Side-chain replacements in a nanobody directed at an Actinomyces AMP-binding enzyme domain

A site that combines exposed strand backbone, nonpolar side chains and scattered charges asks a binder to satisfy hydrogen bonding, shape and electrostatics at once. The AMP-binding enzyme C-terminal domain-containing protein from Actinomyces presents such a site, and the binder here is a 120-residue nanobody. All structures and all changes in binding come from computation, and none has been measured.

Target sequence, possibly one domain of the protein: MQWIRRRDSLVKVRGHRISTLEVRFAVEACPEVIGCVIDVVGAEVDAAEMVAYIAVVDGFNDLGSIQSFVSSELPEYMLPDRWVIVDDFPLNSNGKYDLRLLRSF

Starting nanobody: QVQLQESGGGSVQAGGSLRLSCVASGSSTIMAIMDWYRQAPGKQRELVAGITSGGRTNYGDFVKGRFTISRDNAKNTVYLQMDSLKPEDTAVYYCAALEELPLGFSRIYWGHGTQVTVSS

Co-folded model of the target and the binder:
């Protein structure tokens, strides 16, 4: 048996196995998106929801273009359920995005 | 653009009290959530208290009934009453707010922070 080490964040949302890394890349491909964190909440109670936390260029307000771009890049079951715009991504002591802080909303 | 401005910080002796205020300006929309966070030097920022526009509250475990969050929706203002202060409460306190936007979007805003210093 081969030792398997996973590098992408595979999650289960509504019966689909989804790579959050693939979702993140699609969102970050949108020209006005300058940062993205993908989170899945509620998986343990069979009500999993995918949340995209995004940073956008200053003054950008065409939210529909982000959704349209991402839906052209991903199948429907991979689309985030909620979108949260964040002025600054909080970092933990390791210099990584602090999901704990983002989730507190 | 929404901007958050904290006030009411300062220095106080252990056992004392302070009241923090934070005003959200630049929008007539009521913020769906308003929170207080704190960050001591060398520590990660942590939730102190949060309150929804409907008045539902939550508190960090370390609060243990010493702090009370409230809000005035008409003024887009959140308050933190801090009683029985301890030296370990010394930190910069940040206001944060969540605004709901069209198309299922929301936006998080952060204030600049106000210093609270509690001396023994």
């Amino acid at each position: 048996m081969q030792w398997i080490r996973r590098r992408d964040s595979l999650v289960k949302v509504r019966g689909h196995r989804i790579s959050t890394l693939e979702v993140r890349f699609a969102v970050e491909a949108c020209p006005e998106v300058i940062g993205c964190v993908i989170d899945v909440v509620g998986a343990e109670v069979d009500a999993a929801e995918m949340v995209a936390y995004i940073a956008v260029v200053d003054g950008f307000n065409d939210l529909g273009s982000i959704q349209s771009f991402v839906s052209s890049e991903l199948p429907e079951y991979m689309l985030p359920d909620r979108w949260v715009i964040v002025d600054d991504f909080p970092l933990n002591s390791n210099g990584k995005y602090d999901l704990r802080l983002l989730r507190s909303f | 653009q929404v901007q958050l401005q904290e006030s009411g910080g300062g220095s106080v002796q252990a056992g004392g009290s302070l009241r923090l205020s934070c005003v959200a300006s630049g929008s007539s929309t009521i913020m769906a959530i308003m929170d207080w966070y704190r960050q001591a030097p060398g520590k990660q920022r942590e939730l102190v208290a949060g309150i929804t526009s409907g008045g539902r509250t939550n508190y960090g475990d370390f609060v243990k009934g010493r702090f009370t969050i409230s809000r005035d929706n008409a003024k887009n203002t959140v308050y933190l009453q801090m009683d029985s202060l301890k030296p370990e409460d010394t930190a910069v306190y940040y206001c944060a707010a969540l605004e709901e936007l069209p198309l299922g979007f929301s936006r998080i805003y952060w204030g600049h922070g106000t210093q609270v210093t509690v001396s023994s």

Residues are numbered sequentially along each chain, not by an antibody scheme. In the starting model, the nanobody's third complementarity-determining region (CDR3) pairs with a target strand, binder S106 and I108 making backbone hydrogen bonds along target W83 to I85. Binder framework residues Y37, R45 and W110 lie against the target's C-terminal end. Each step alters the best design so far, called the reference, and is compared with it. Replacements are always in the binder.

Assuming the binder acquires I33T/Y109H, the complex is predicted to be more stable, and this variant becomes the reference. Binder I33, in CDR1, rests on target F105, and binder Y109 grazes target D87. Neither new residue keeps a steady contact, and binder L98 also leaves target F105. The contacts do not explain the gain, and neither replacement can be credited alone.

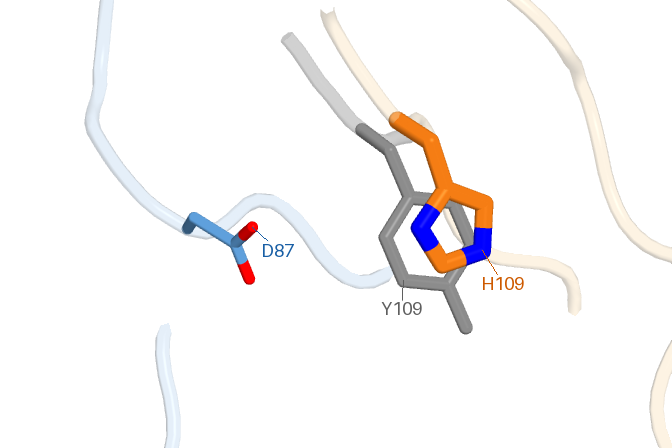
Y109H near target D87, with the old side chain in gray, the new one in orange and the target in blue. In every panel, a dashed line is a polar contact in that particular model; some don't hold up in repeat predictions, and the text doesn't count them.

F105E is a large predicted loss for binding. Binder F105 sits among target L63, Q67, W83 and I85, between a helix and the paired strand, whereas the glutamate variant cannot be placed reliably on the target. Burying a carboxylate in this mostly nonpolar pocket is probably too costly.

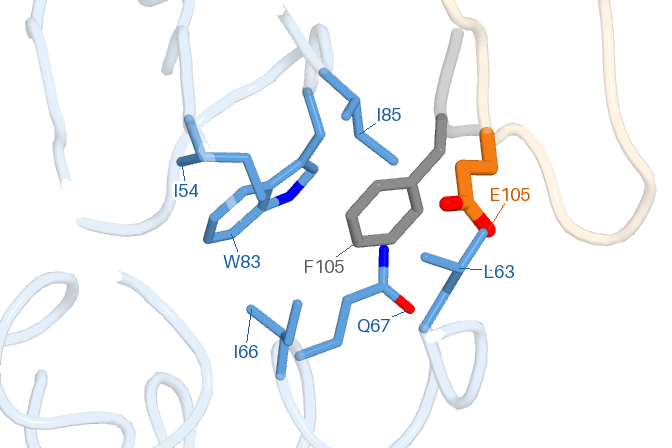
F105E, overlaid on the reference pose, with target L63, Q67, W83 and I85.

The L101V/G104M variant is modelled as a far worse binder than the reference. Binder L101 packs against target L63, which the shorter valine hardly reaches. Binder G104 skims target W83, and methionine there only brushes target R82 and W83, while binder S106 gains contact with target V84. Lost packing or the loss of glycine's flexibility could be responsible, but the two are not separated.

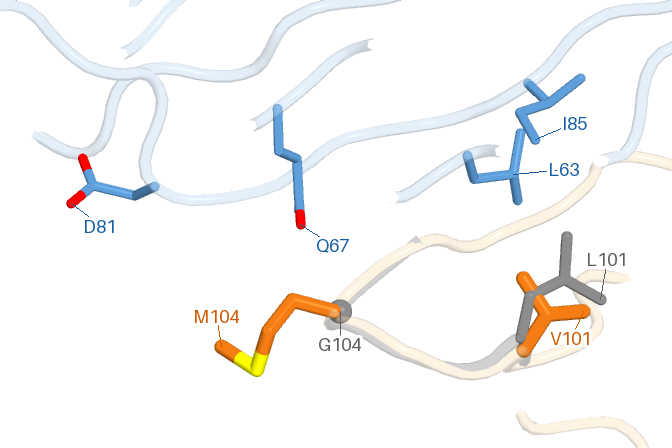
L101V/G104M with target L63, Q67, D81 and I85.

Under F105M, computed binding to the target is impaired. Methionine keeps the ring's contacts with target L63, Q67 and W83 but misses I85, and binder L101 and L103 both come off target L63. A flexible chain seems to fill the pocket only partly and to support the neighboring leucines less well.

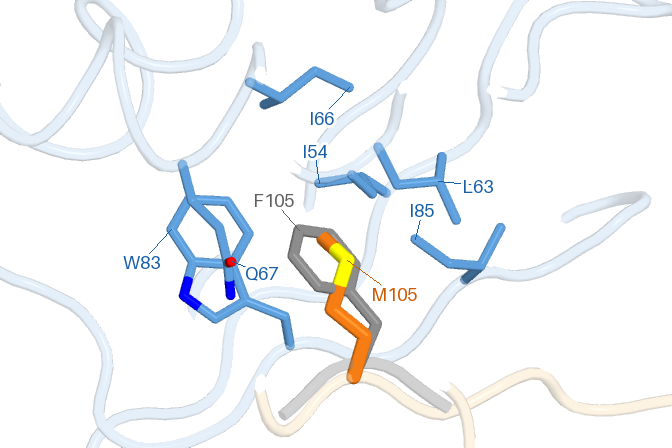
F105M among target I54, L63, I66, Q67, W83 and I85.

If I108M is applied, binding is expected to go down. Binder I108 lies against target V84 and F105. Methionine keeps the backbone bond to target I85 but turns toward target L102 and S104. Although binder S106 picks up target V84, binder Y37 loses its hold on target S104 and F105, suggesting that the longer chain disturbs the adjacent framework contacts.

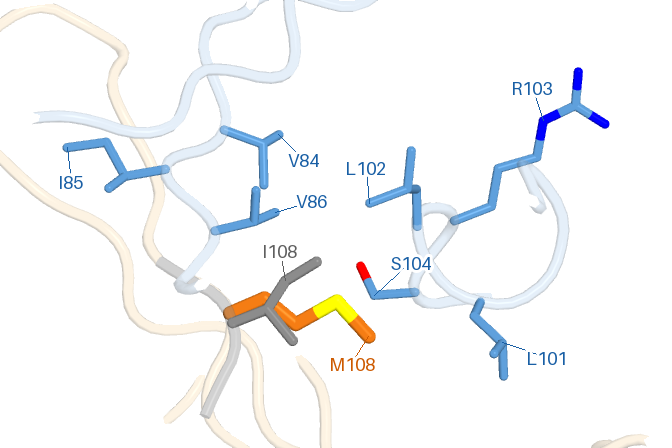
I108M with target V84, I85, V86, L102 and S104.

Relative to the reference, F105L makes the nanobody a much poorer binder in the prediction. The phenyl ring spans target L63, Q67, W83 and I85, but with leucine no dependable arrangement of the complex emerges. Nonpolar character alone appears insufficient, and the ring's size and flatness probably matter.

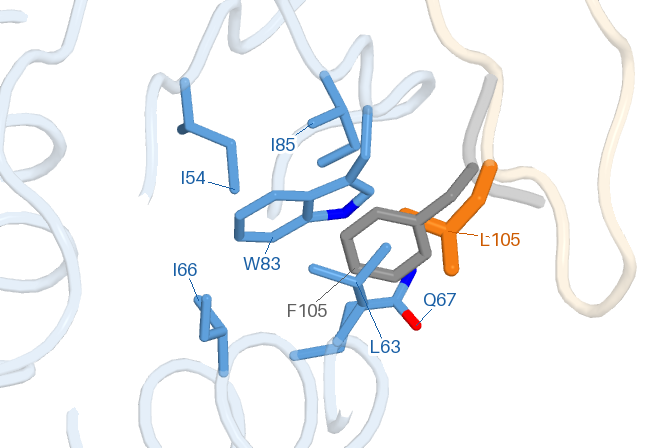
F105L with target L63, I66, Q67, W83 and I85.

With F105N in the binder, the modelled complex is far less stable. Asparagine touches target L63 and W83 and hydrogen-bonds to the W83 backbone, but gives up target Q67 and I85. Binder L101 and L103 leave target L63, and binder Y37 stops packing against target S104. New contacts from binder I108 to target D87 and binder W110 to target D88 apparently cannot make up for a small polar group in the pocket.

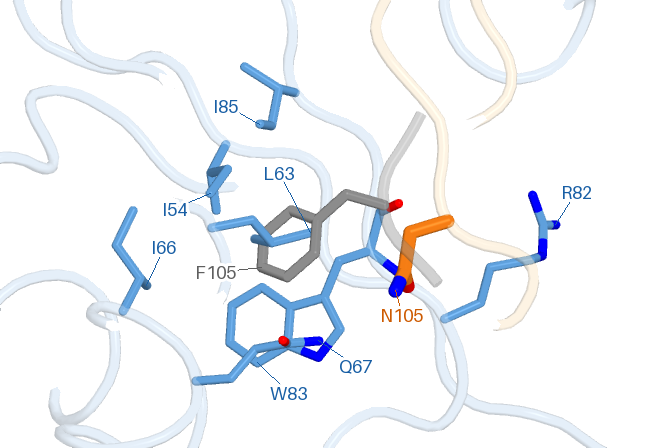
F105N with target L63, Q67, R82, W83 and I85.

L101D/S106H is computed to be a severe loss for binding. In the reference, binder L101 covers target L63 and binder S106 pairs with the backbone of target W83 and I85. The variant has no well-defined position on the target. A charge beside the target leucine or a bulky ring on the paired strand could each be at fault.

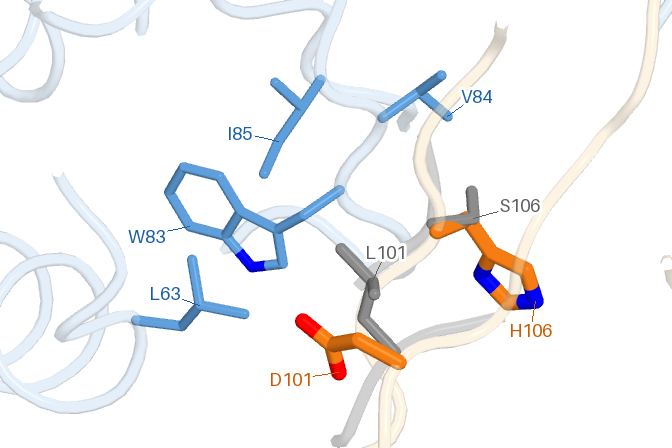
L101D/S106H, overlaid on the reference pose, with target L63, W83, V84 and I85.

The L101I variant is predicted to bind the target less well than the reference. Leucine's packing against target L63 dwindles to a glancing touch, while binder Q44 gains contact with target N92. Since the two side chains are isomers, shape is the likely cause: isoleucine, like valine, branches close to the backbone and seems to reach the helix poorly.

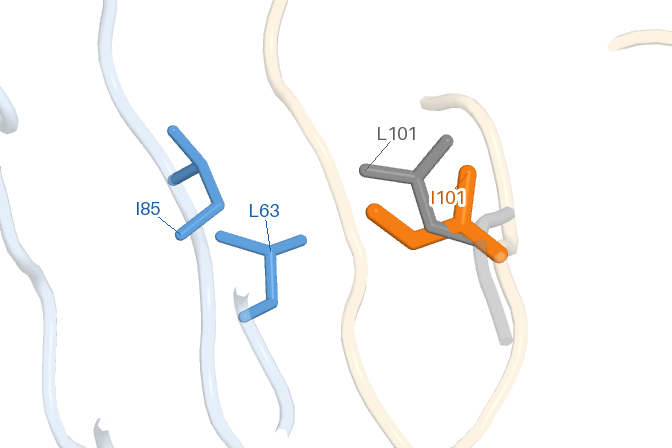
L101I with target L63 and I85.

Predicted binding is impaired under R107M. Binder R107 lies along target I85 and forms a salt bridge with target D87. Methionine preserves the packing, and binder I108 gains target V86, but a neutral side chain cannot form the bridge. The charge pair therefore appears to contribute beyond what arginine's aliphatic stem supplies.

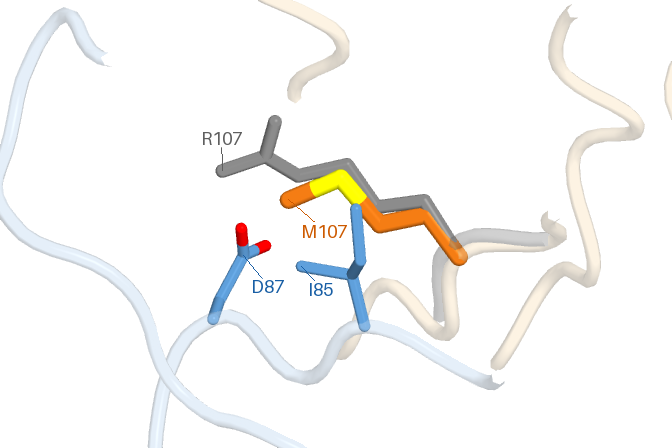
R107M beside target I85 and D87.

If the binder takes on A96K/R107G, computed binding falls sharply. Binder A96 sits against target F105 and binder R107 engages target I85 and D87, but the variant yields no trustworthy model of the complex. Lysine may crowd a nonpolar contact, while glycine removes the salt bridge and may loosen the strand. Their shares of the loss are unknown.

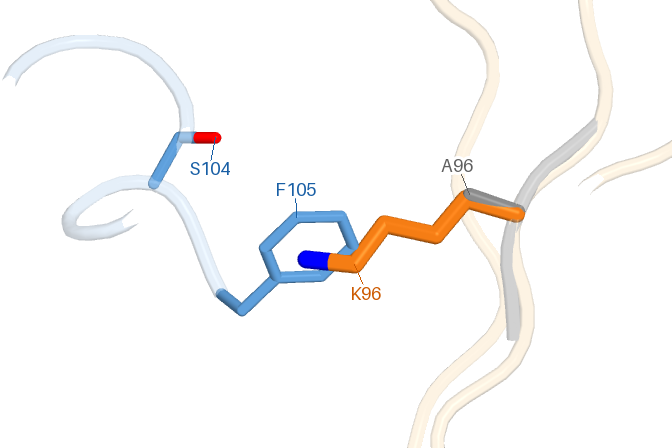
A96K, overlaid on the reference pose, with target S104 and F105.

Compared with the reference, A96D/S106I gives a far poorer predicted binder. The contact of binder A96 with target F105 and the strand pairing of binder S106 can no longer be assessed, because the variant's placement is uncertain. A carboxylate against an aromatic ring is plausibly unfavorable, as is added bulk at binder position 106, but neither is tested alone.

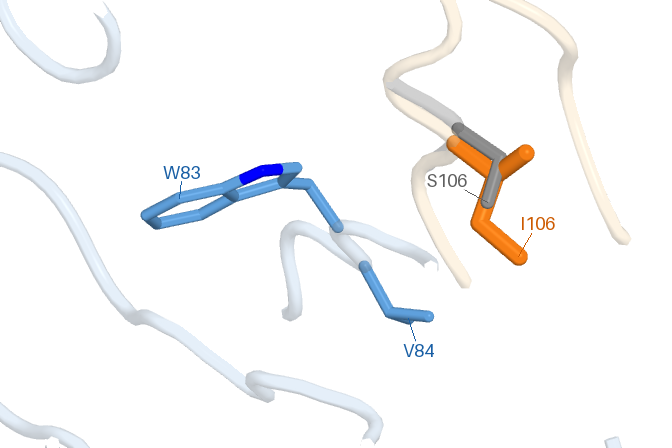
S106I beside target W83 and V84.

Assuming the binder acquires F105Y/I108L, the complex is expected to be less stable. Tyrosine keeps the pocket contacts and adds a hydrogen bond to the backbone of target L63. Leucine stays paired with target I85 but trades target V84 and F105 for V86. Elsewhere, binder Q44 bonds to target S93, binder Y37 leaves target F105, and binder L101 and L103 leave target L63. The lost packing seems to outweigh the added hydrogen bonds.

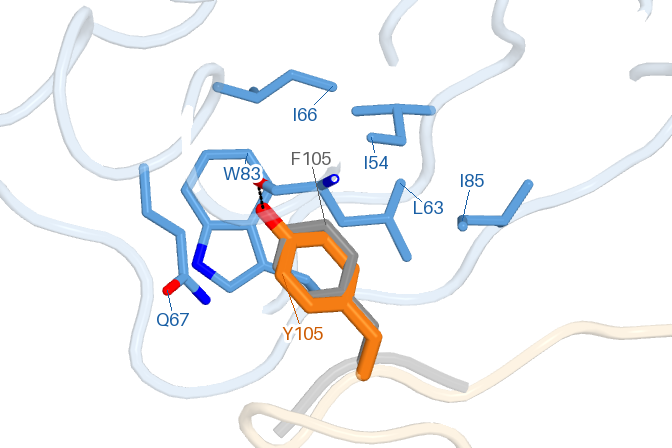
F105Y among target L63, I66, Q67, W83 and I85.

L103S is a modelled loss for binding. The hydrogen bond from this position to target Q67 survives, since it uses the binder's backbone, but serine does not cover target L63 as leucine does. Binder Q44 gains target N92, which apparently does not compensate for the uncovered nonpolar surface.

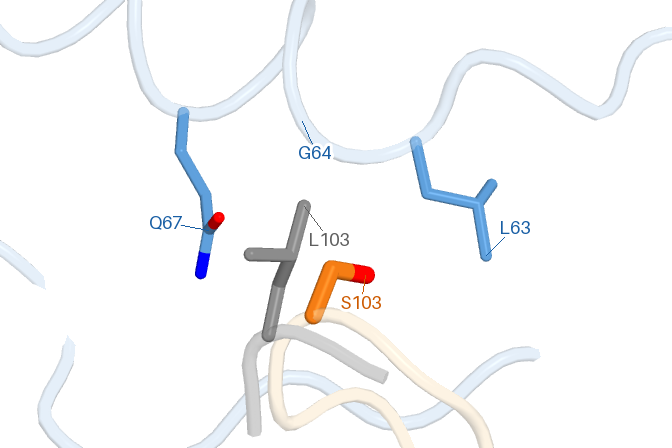
L103S with target L63, G64 and Q67.

The I108V variant is predicted to be a better binder than the reference, and takes its place. Valine keeps the backbone bond to target I85 and the contact with target F105, and touches target V86 instead of V84. Binder G104 and S106 gain hydrogen bonds to the backbone of target W83, although binder A96 leaves target F105. A smaller side chain that is still β-branched, and so suited to a strand, may let the two backbones pair more closely.

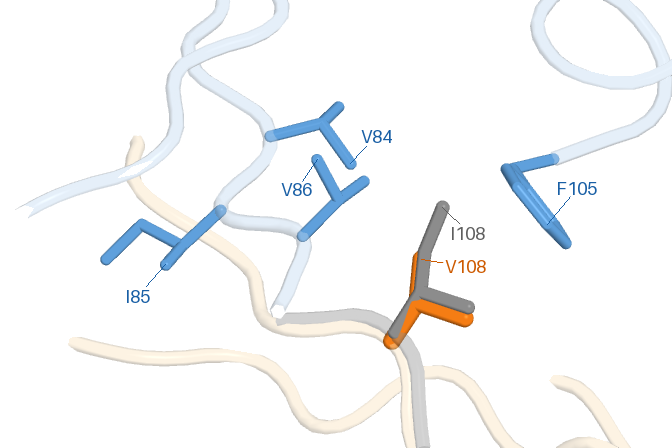
I108V with target V84, I85, V86 and F105.

Under G104R, computed binding is improved, and the replacement is carried into the reference. Glycine offers only its backbone bond to target W83. Arginine retains this, lies along target R82, hydrogen-bonds to the backbone of target D81 and forms a salt bridge with target E49. Its length and charged tip probably account for the gain, which comes despite a lost hydrogen bond between binder Q44 and target R100.

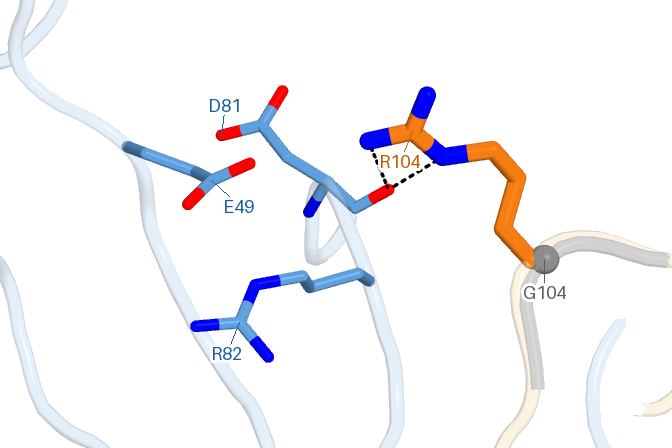
G104R with target E49, D81 and R82.

If F105L is applied to this reference, predicted binding drops steeply. The ring now contacts target I66 as well as L63, Q67, W83 and I85, and leucine reaches all of these but I66. Binder L101 and L103 lose target L63, and binder R104 lifts off target R82. The gains elsewhere in CDR3 do not seem to relieve the need for a well-filled pocket.

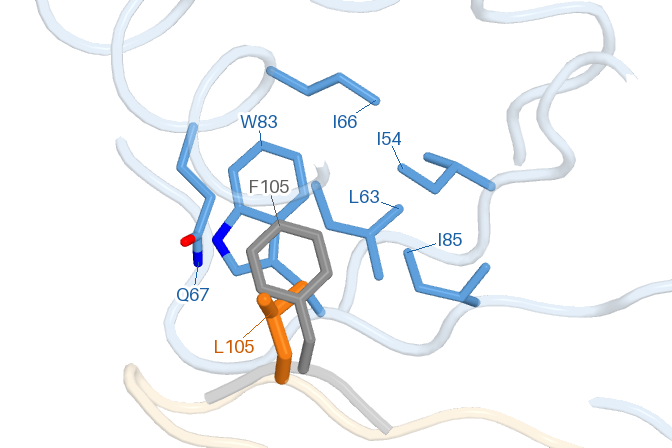
F105L among target I54, L63, I66, Q67, W83 and I85.

Relative to the reference, F105Y/S106K makes a much poorer binder in the model. Tyrosine again bonds to the backbone of target L63, but lacks phenylalanine's contact with target I66. Lysine keeps the strand pairing, loses serine's additional bond to target W83 and puts a positive charge near target R82, against which binder R104 no longer packs. Repulsion is a plausible contributor, though it cannot be separated from the tyrosine's effect.

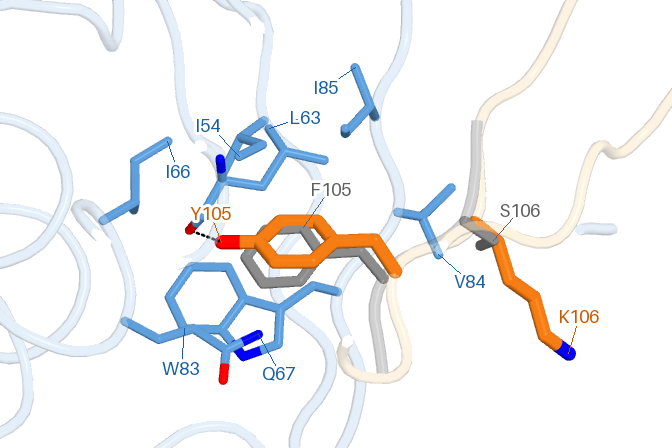
F105Y/S106K with target L63, I66, Q67, W83, V84 and I85.

With R104V in the binder, the complex is predicted to be less stable. Valine still touches target R82 and keeps the backbone bond to target W83, but the salt bridge to target E49 and the hydrogen bond to target D81 disappear. This suggests that arginine's advantage lies in its polar tip.

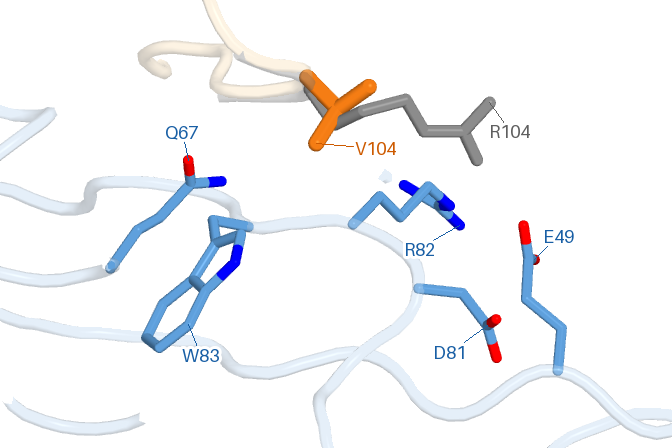
R104V with target E49, D81, R82 and W83.

The best design overall carries I33T/G104R/I108V/Y109H. It is predicted to bind far better than the starting nanobody, and its interface is modelled with confidence.

Final nanobody: QVQLQESGGGSVQAGGSLRLSCVASGSSTIMATMDWYRQAPGKQRELVAGITSGGRTNYGDFVKGRFTISRDNAKNTVYLQMDSLKPEDTAVYYCAALEELPLRFSRVHWGHGTQVTVSS

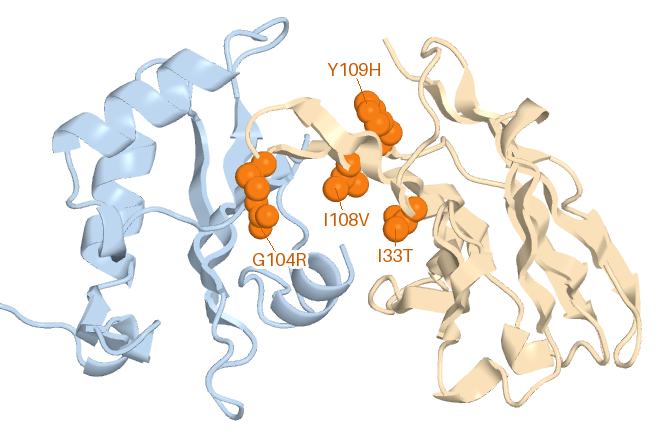
The whole final complex, with the target in pale blue, the binder in pale orange and the side chains that differ from the start as orange spheres.

For this target, the predictions favor a CDR3 that pairs with the backbone of target W83 to I85 through binder positions 104, 106 and 108, and that sets a phenylalanine at binder position 105 into the pocket formed by target L63, I66, Q67, W83 and I85. Leucines at binder positions 101 and 103 cover target L63, and arginines at binder positions 104 and 107 reach target E49 and D87, respectively. Compact, β-branched valine is the best residue tried at binder position 108, and serine at 106 adds a hydrogen bond to the strand. Binder Y37, R45 and W110 hold the target's C-terminal end, although they are not varied, and I33T/Y109H is favored as a pair for no evident structural reason.

The predictions disfavor aliphatic, small polar or charged substitutes for binder F105, β-branching at binder position 101, serine at 103, methionine at 108, and neutral replacements for either arginine. Tyrosine at binder position 105, charge at 96 and bulk at 106 also accompany predicted losses, but only in paired replacements, so those cautions are less certain. Added polar contacts are favored where the nonpolar packing and strand pairing stay intact.